# Swapping side chains on a minibinder for a SpoVG family protein

The target was a SpoVG family protein from Candidatus Aminicenantes bacterium.

Target sequence: MIHTQTEKPKPKIEIVGIYPEKRRPNAVATFHVYLVDKDIDIRGGVIYRLPSGKYFIQMPQGSGSDEVTGKRICFPTISFTDAEYEREVRREVIRQVLKELETMTFD

Starting binder: MSKEDEELVESLMEALSPVISSDSKERRRARKFIEQIAKNKNAKKMVKSPEGREDLISLIASAILSGRPEEFLEALN

Structure prediction before any mutation:
Amino acid sequence: MIHTQTEKPKPKIEIVGIYPEKRRPNAVATFHVYLVDKDIDIRGGVIYRLPSGKYFIQMPQGSGSDEVTGKRICFPTISFTDAEYEREVRREVIRQVLKELETMTFD
Amino acid sequence: MSKEDEELVESLMEALSPVISSDSKERRRARKFIEQIAKNKNAKKMVKSPEGREDLISLIASAILSGRPEEFLEALN
Repeated sequence: MIHTQTEKPKPKIEIVGIYPEKRRPNAVATFHVYLVDKDIDIRGGVIYRLPSGKYFIQMPQGSGSDEVTGKRICFPTISFTDAEYEREVRREVIRQVLKELETMTFD
Repeated sequence: MSKEDEELVESLMEALSPVISSDSKERRRARKFIEQIAKNKNAKKMVKSPEGREDLISLIASAILSGRPEEFLEALN
């Protein structure tokens, strides 16, 4: 049989570290996650608790200055071209971080 | 839109100008996204402090550059 593309990879992750953020009102922590299925180590992601009560993660960003205005700009240094995979990664990171947060004292 | 909402839109447009395309179509699209955010009660809560405003600006910039603003909008609601 010619191989088909019927199998969809499931993200398998490990939370390596969660580092509390105290300087920003909505940022809960930065996180270090290992994507086991991709063998990729991601450092410097941020998890937010929004005023809605929902959590949202942001992938690591670099920063620089706009040459014309001099204003600081931020841009992602890691992005996923597969939107479905990205959504699955976000869901799993949030799930595992929330599980660990249950054992931590923040607010 | 209220006058306060319009002022927030203009403030955010200026802060986000480095990531907003100069193309008129793309700029209009980004403005509409920012208008939706400026009307959102949770986004308004974020801008009550300078630090919260910085968080909001960072999240909007990411949404614009990724081209996937819907996930952030859903999280705000």

Every structure, and every gain, loss or lack of change in binding, was computed rather than measured.

## Lysine 45 to arginine, arginine 68 to tryptophan

The first mutant swapped lysine 45 to arginine and arginine 68 to tryptophan, and predicted binding was essentially unchanged. In helix 3, Arg45 leaned on the target's Pro51, just as lysine had. In helix 5, Arg68 had formed a salt bridge with the target's Glu86 and a hydrogen bond to its backbone. Tryptophan instead hydrogen-bonded to Glu86 and lay against the target's Phe56 and Arg90, perhaps an even trade. We kept the starting design.

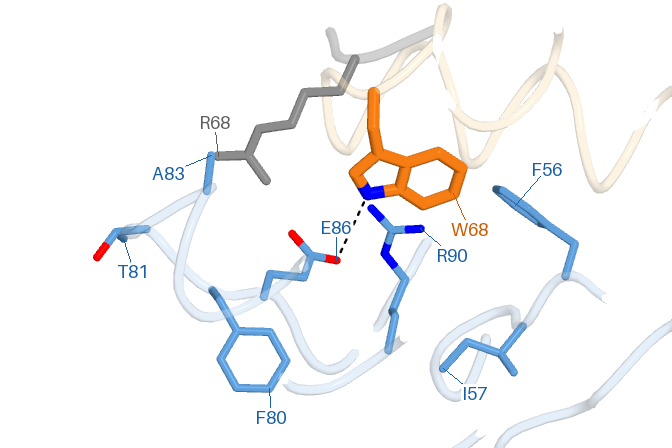
Arginine 68 to tryptophan, with the old side chain gray, the new one orange, and target residues including Phe56, Glu86 and Arg90 blue. Here and below, any dashes link polar atoms that lie close in one sampled model; the discussion ignores those that don't recur across predictions.

## Leucine 65 to glutamine, glutamate 74 to lysine

Swapping leucine 65 to glutamine and glutamate 74 to lysine increased predicted affinity. Leu65, in helix 4, had rested against the target's Phe75 and Pro76. Glutamine kept that contact, and its amide added a hydrogen bond to the backbone of the target's Cys74. The binder's position 74, in helix 5, bonded to the target's Lys54 through its backbone both before and after. The new bond may have helped, but neither swap was tested alone. This mutant became the running best.

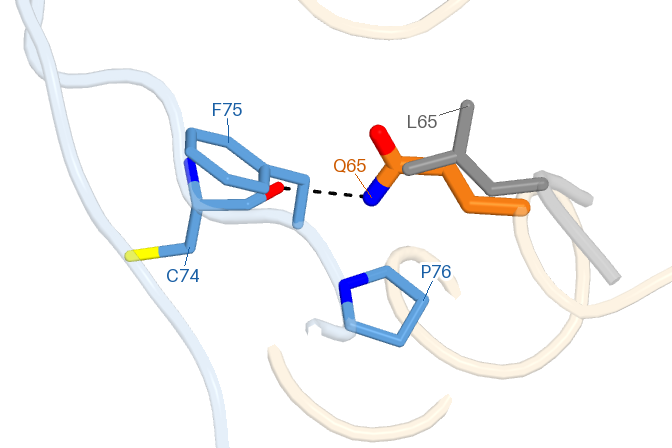
Leucine 65 to glutamine, beside the target's Cys74, Phe75 and Pro76.

## Glutamate 51 to alanine, glutamate 71 to aspartate, phenylalanine 72 to asparagine

Next came glutamate 51 to alanine, glutamate 71 to aspartate and phenylalanine 72 to asparagine, together predicted to be strongly deleterious. The binder could no longer be placed reliably. Previously, Glu51 in helix 4 had touched the target's Pro25, while in helix 5 Glu71 had met its Arg87, and Phe72 its Leu50 and Phe56. Putting a small polar amide against that hydrophobic pair was a plausible cause, though all three side chains had shrunk.

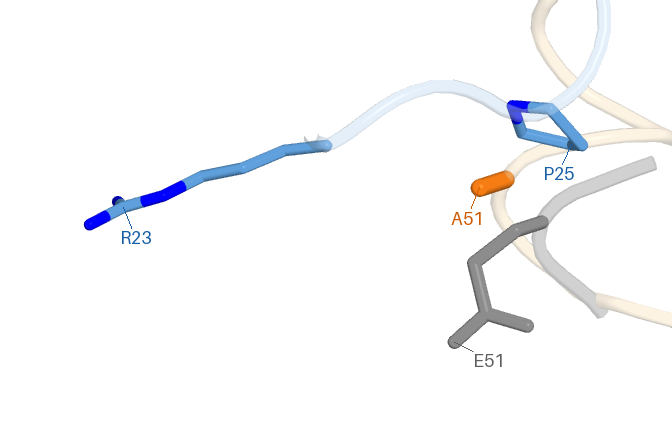
Glutamate 51 to alanine, near the target's Arg23 and Pro25.

## Glutamate 51 to glutamine, aspartate 55 to alanine

With glutamate 51 to glutamine and aspartate 55 to alanine, predicted binding was reduced. Gln51 still reached the target's Pro25. Asp55, also in helix 4, had made a salt bridge with the target's Arg24 and a hydrogen bond to the backbone of its Asn26. Alanine could make neither and only grazed that loop, which probably contributed to the decline.

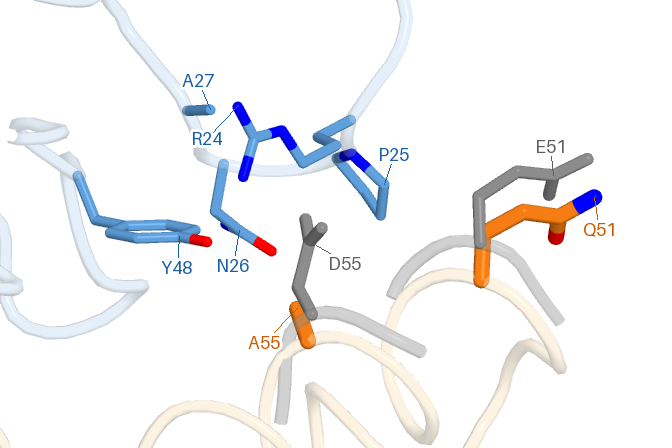
Aspartate 55 to alanine and glutamate 51 to glutamine, by the target's Arg24, Pro25, Asn26 and Tyr48.

## Serine 58 to threonine, alanine 75 to tryptophan

The mutant combining serine 58 to threonine with alanine 75 to tryptophan was far inferior by the score. Ser58, in helix 4, had hydrogen-bonded to the target's Gln58, whereas branched threonine only brushed it. In helix 5, tryptophan lay against the target's Tyr55 and Phe56 but lost the backbone hydrogen bond that Ala75 had made to the target's Ser52. Either site may have lacked room for the extra bulk.

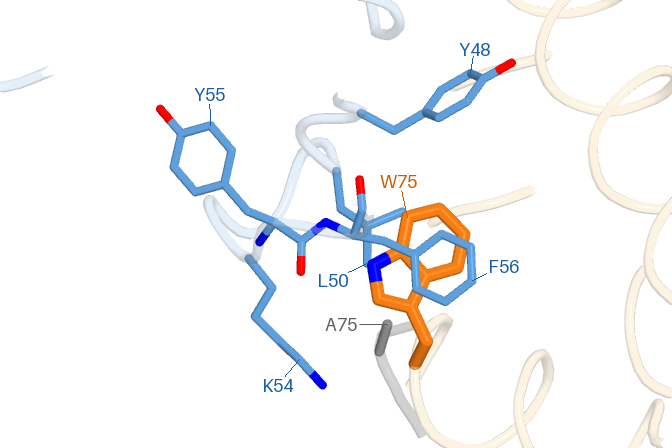
Alanine 75 to tryptophan, near the target's Lys54, Tyr55 and Phe56.

## Leucine 76 to glutamine

A single swap, leucine 76 to glutamine, sharply decreased predicted affinity. No dependable complex emerged. Yet Leu76, in helix 5, had only skimmed the target's Leu50 and Ser52, so its contacts did not explain the size of the loss. Perhaps it also supported the binder's own fold.

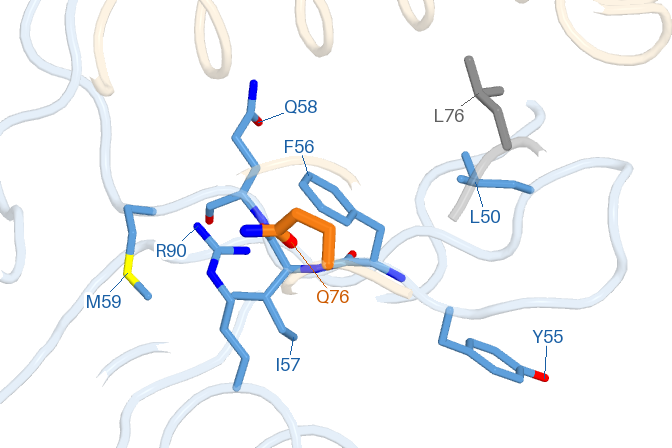
Leucine 76 to glutamine, overlaid on the earlier design's pose, with the target's Leu50, Tyr55 and Phe56.

## Leucine 76 to phenylalanine

Swapping leucine 76 to phenylalanine was predicted to weaken binding greatly. The ring did settle against the target's Leu50, but the binder's Met46 lost contact with that residue, and its Leu59 with the target's Gln58. Since a polar and an aromatic replacement both fared badly, the site seemed to need leucine's shape as well as its hydrophobicity.

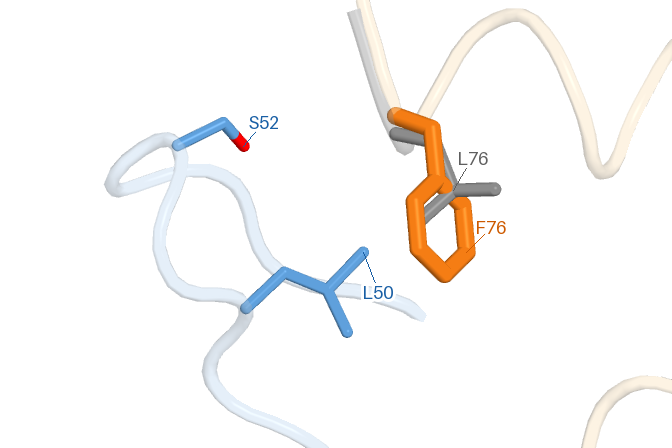
Leucine 76 to phenylalanine, beside the target's Leu50 and Ser52.

## Arginine 68 to methionine

When we swapped arginine 68 to methionine, predicted binding improved. Arginine's salt bridge to the target's Glu86 and its hydrogen bonds to the target backbone disappeared. In their place, methionine lay along a target helix, against Ala83, Glu86, Arg87 and Arg90. Charged side chains have hydrocarbon stems, and a flexible nonpolar partner may have suited these while removing a positive charge near the target's arginines. This swap earned the credit alone and joined the running best.

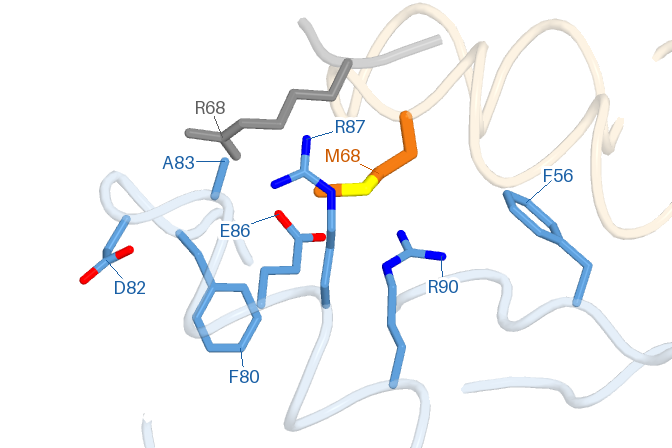
Arginine 68 to methionine, among the target's Ala83, Glu86, Arg87 and Arg90.

## Aspartate 55 to glutamate, glutamine 65 to alanine, alanine 75 to lysine

For aspartate 55 to glutamate, glutamine 65 to alanine and alanine 75 to lysine, predicted affinity decreased steeply. Glu55 gave up the salt bridge to the target's Arg24 but added hydrogen bonds to its Asn26 and Ala27. Ala65 still touched the target's Pro76. Lys75 bonded to the backbone of the target's Tyr55, yet brought a positive charge up against its Lys54. Repulsion or crowding there was possible, but the contacts singled out no culprit.

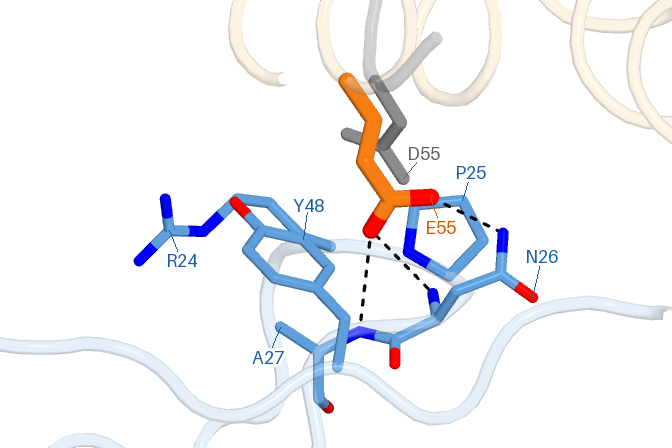
Aspartate 55 to glutamate, with the target's Arg24, Asn26, Ala27 and Tyr48.

## Asparagine 42 to threonine, leucine 76 to alanine

Together, asparagine 42 to threonine and leucine 76 to alanine were predicted to be highly deleterious. The binder's position on the target became uncertain. Asn42, in helix 3, had sat against the target's Pro51 and Ser52, and Leu76 by now rested on its Leu50. Shrinking the leucine may have left a cavity, although threonine could have shared the blame.

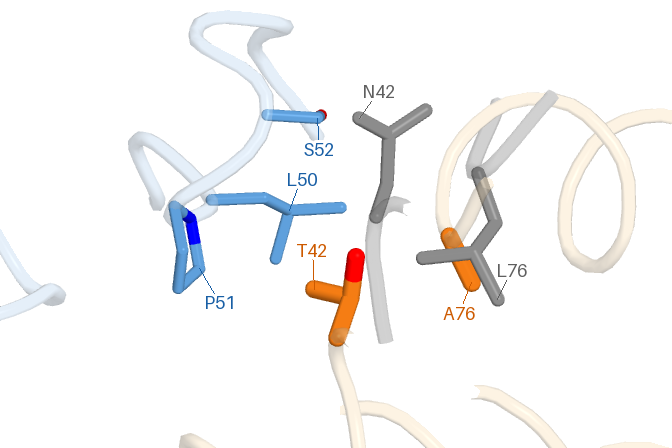
Asparagine 42 to threonine and leucine 76 to alanine, near the target's Leu50, Pro51 and Ser52.

## Lysine 45 to leucine

The swap of lysine 45 to leucine was predicted to be neutral. Leucine met the target's Pro51 as lysine and arginine had, suggesting that charge mattered little here. The running best kept its lysine.

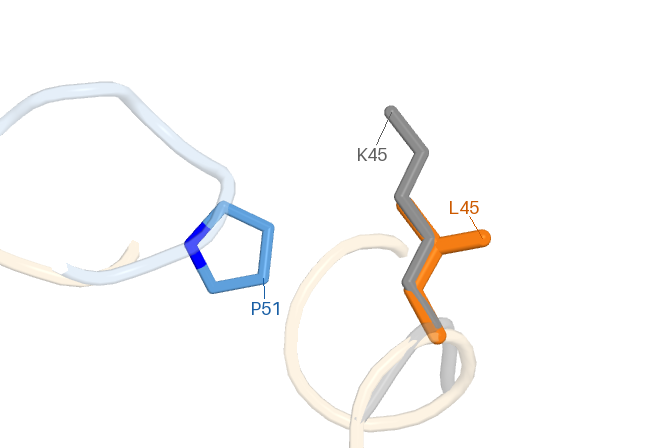
Lysine 45 to leucine, next to the target's Pro51.

## Aspartate 55 to glutamate, proline 69 to glutamine, glutamate 71 to methionine

A mutant carrying aspartate 55 to glutamate, proline 69 to glutamine and glutamate 71 to methionine was superior by the score. Glu55 lost the salt bridge to the target's Arg24 but hydrogen-bonded to both backbone and side chain of its Asn26. Position 69, in helix 5, made no lasting target contact either way. Met71 traded a salt bridge with the target's Arg87 for broad contact with its Phe56, Arg87, Arg90 and Arg91.

That echoed Met68, so a wider nonpolar patch may have helped, though no swap was isolated. Glu55 had now appeared in both a losing and a winning mutant, leaving its own effect unclear. All three swaps entered the running best.

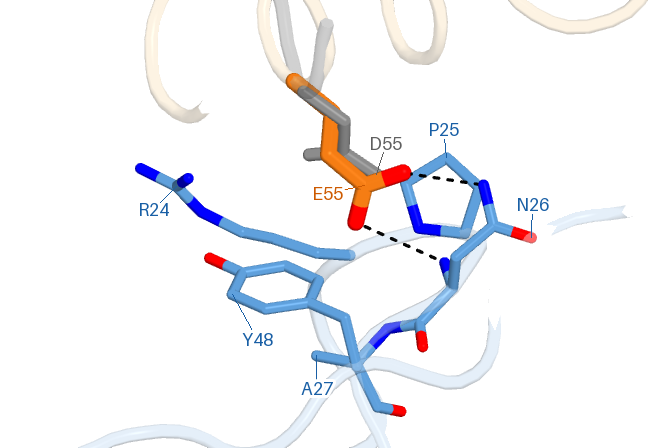
Aspartate 55 to glutamate, alongside the target's Arg24, Pro25, Asn26 and Tyr48.

## Glutamate 55 to alanine, leucine 59 to lysine, phenylalanine 72 to tryptophan

Predicted binding was greatly reduced by glutamate 55 to alanine, leucine 59 to lysine and phenylalanine 72 to tryptophan. No trustworthy arrangement remained to inspect. Alanine could not hydrogen-bond to the target's Asn26 as glutamate had. Lysine put a charge where Leu59, in helix 4, had nestled against the target's Tyr48 and Gln58, and tryptophan enlarged the ring facing its Leu50 and Phe56. Any of these could have hurt.

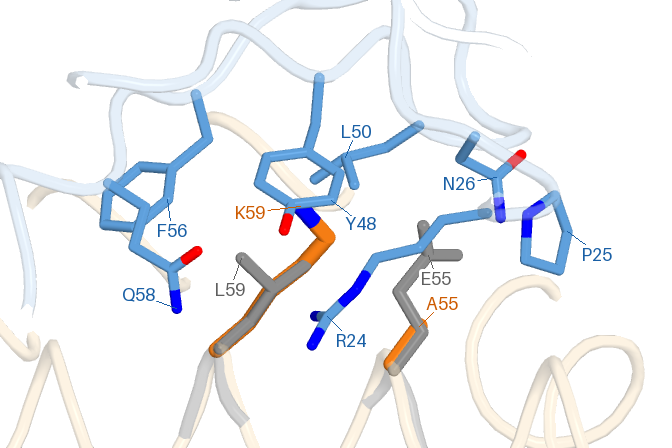
Glutamate 55 to alanine and leucine 59 to lysine, overlaid on the earlier design's pose, with the target's Asn26, Tyr48 and Gln58.

## Glutamate 51 to leucine, serine 66 to lysine

Swapping glutamate 51 to leucine and serine 66 to lysine was predicted to weaken binding. Leu51 kept the contact with the target's Pro25. In helix 4, Ser66 had hardly reached the target, whereas lysine met its Pro76 and formed a salt bridge with its Glu86. Meanwhile, the binder's Met68 lost touch with the target's Phe56, Ala83 and Arg87, so the new bridge may have cost more than it gave.

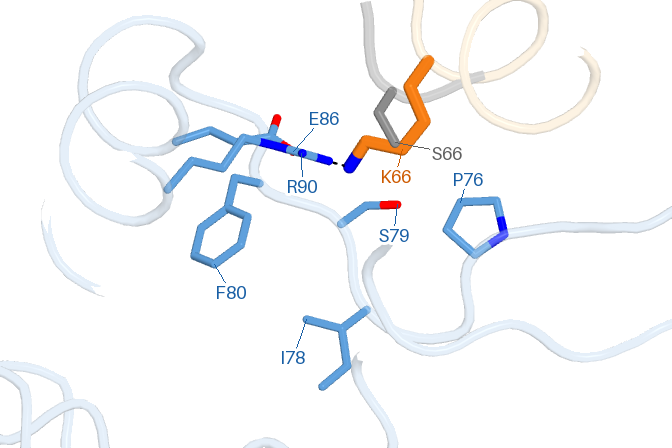
Serine 66 to lysine, near the target's Pro76, Glu86 and Arg90.

## Phenylalanine 72 to glycine

On its own, phenylalanine 72 to glycine caused a large decrease in predicted affinity. The binder had no convincing placement. Glycine removed the ring that had covered the target's Leu50 and Phe56, and it also tends to destabilize helices, so both interface and fold may have suffered.

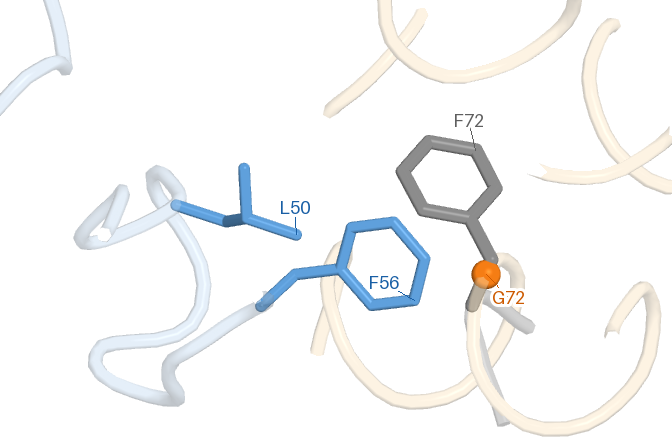
Phenylalanine 72 to glycine, overlaid on the earlier design's pose, with the target's Leu50 and Phe56.

## Glutamate 55 to aspartate, leucine 59 to tryptophan, serine 62 to tyrosine

The mutant with glutamate 55 to aspartate, leucine 59 to tryptophan and serine 62 to tyrosine was inferior by the score. Both helix 4 rings reached more of the target: Trp59 spread from Tyr48 toward Leu50 and Phe56, and Tyr62 extended beyond serine's contact with Gln58 to bond with the Met59 backbone. However, Asp55 lost the hydrogen bond to the target's Asn26 backbone, and the binder's Met68 left the target's Phe56 and Ala83. The added bulk may have disturbed the existing fit.

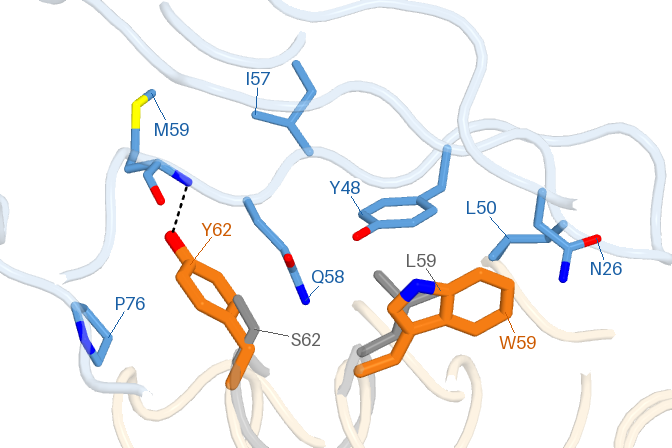
Leucine 59 to tryptophan and serine 62 to tyrosine, with the target's Tyr48, Leu50, Gln58 and Met59.

## What this target wanted

The overall best carried Glu55, Gln65, Met68, Gln69, Met71 and Lys74. Its predicted binding was greatly improved over the start, and its interface was modelled with confidence.

Final binder: MSKEDEELVESLMEALSPVISSDSKERRRARKFIEQIAKNKNAKKMVKSPEGREELISLIASAIQSGMQEMFLKALN

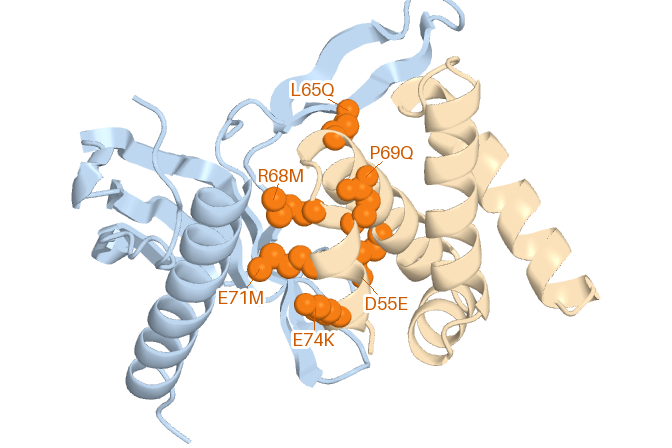
The whole final complex, with the target pale blue, the binder pale orange, and side chains that differ from the start as orange spheres.

The predictions favored a nonpolar helix 5 face, with Phe72 and Leu76 against the target's Leu50 and Phe56 patch, and Met68 and Met71 along its Arg87 and Arg90. Single swaps supported Met68, Phe72 and Leu76 most directly.

The evidence from combined swaps was softer. It favored an acidic hydrogen-bonding residue at binder position 55 for the target's Asn26, leucine at 59 for its Tyr48, and glutamine at 65 for its Cys74 backbone, with small side chains at 58, 62 and 75. Binder position 45 was tolerant.

The predictions argued against replacing Phe72 or Leu76, crowding the small positions, or assuming that an extra salt bridge or a larger ring would strengthen binding.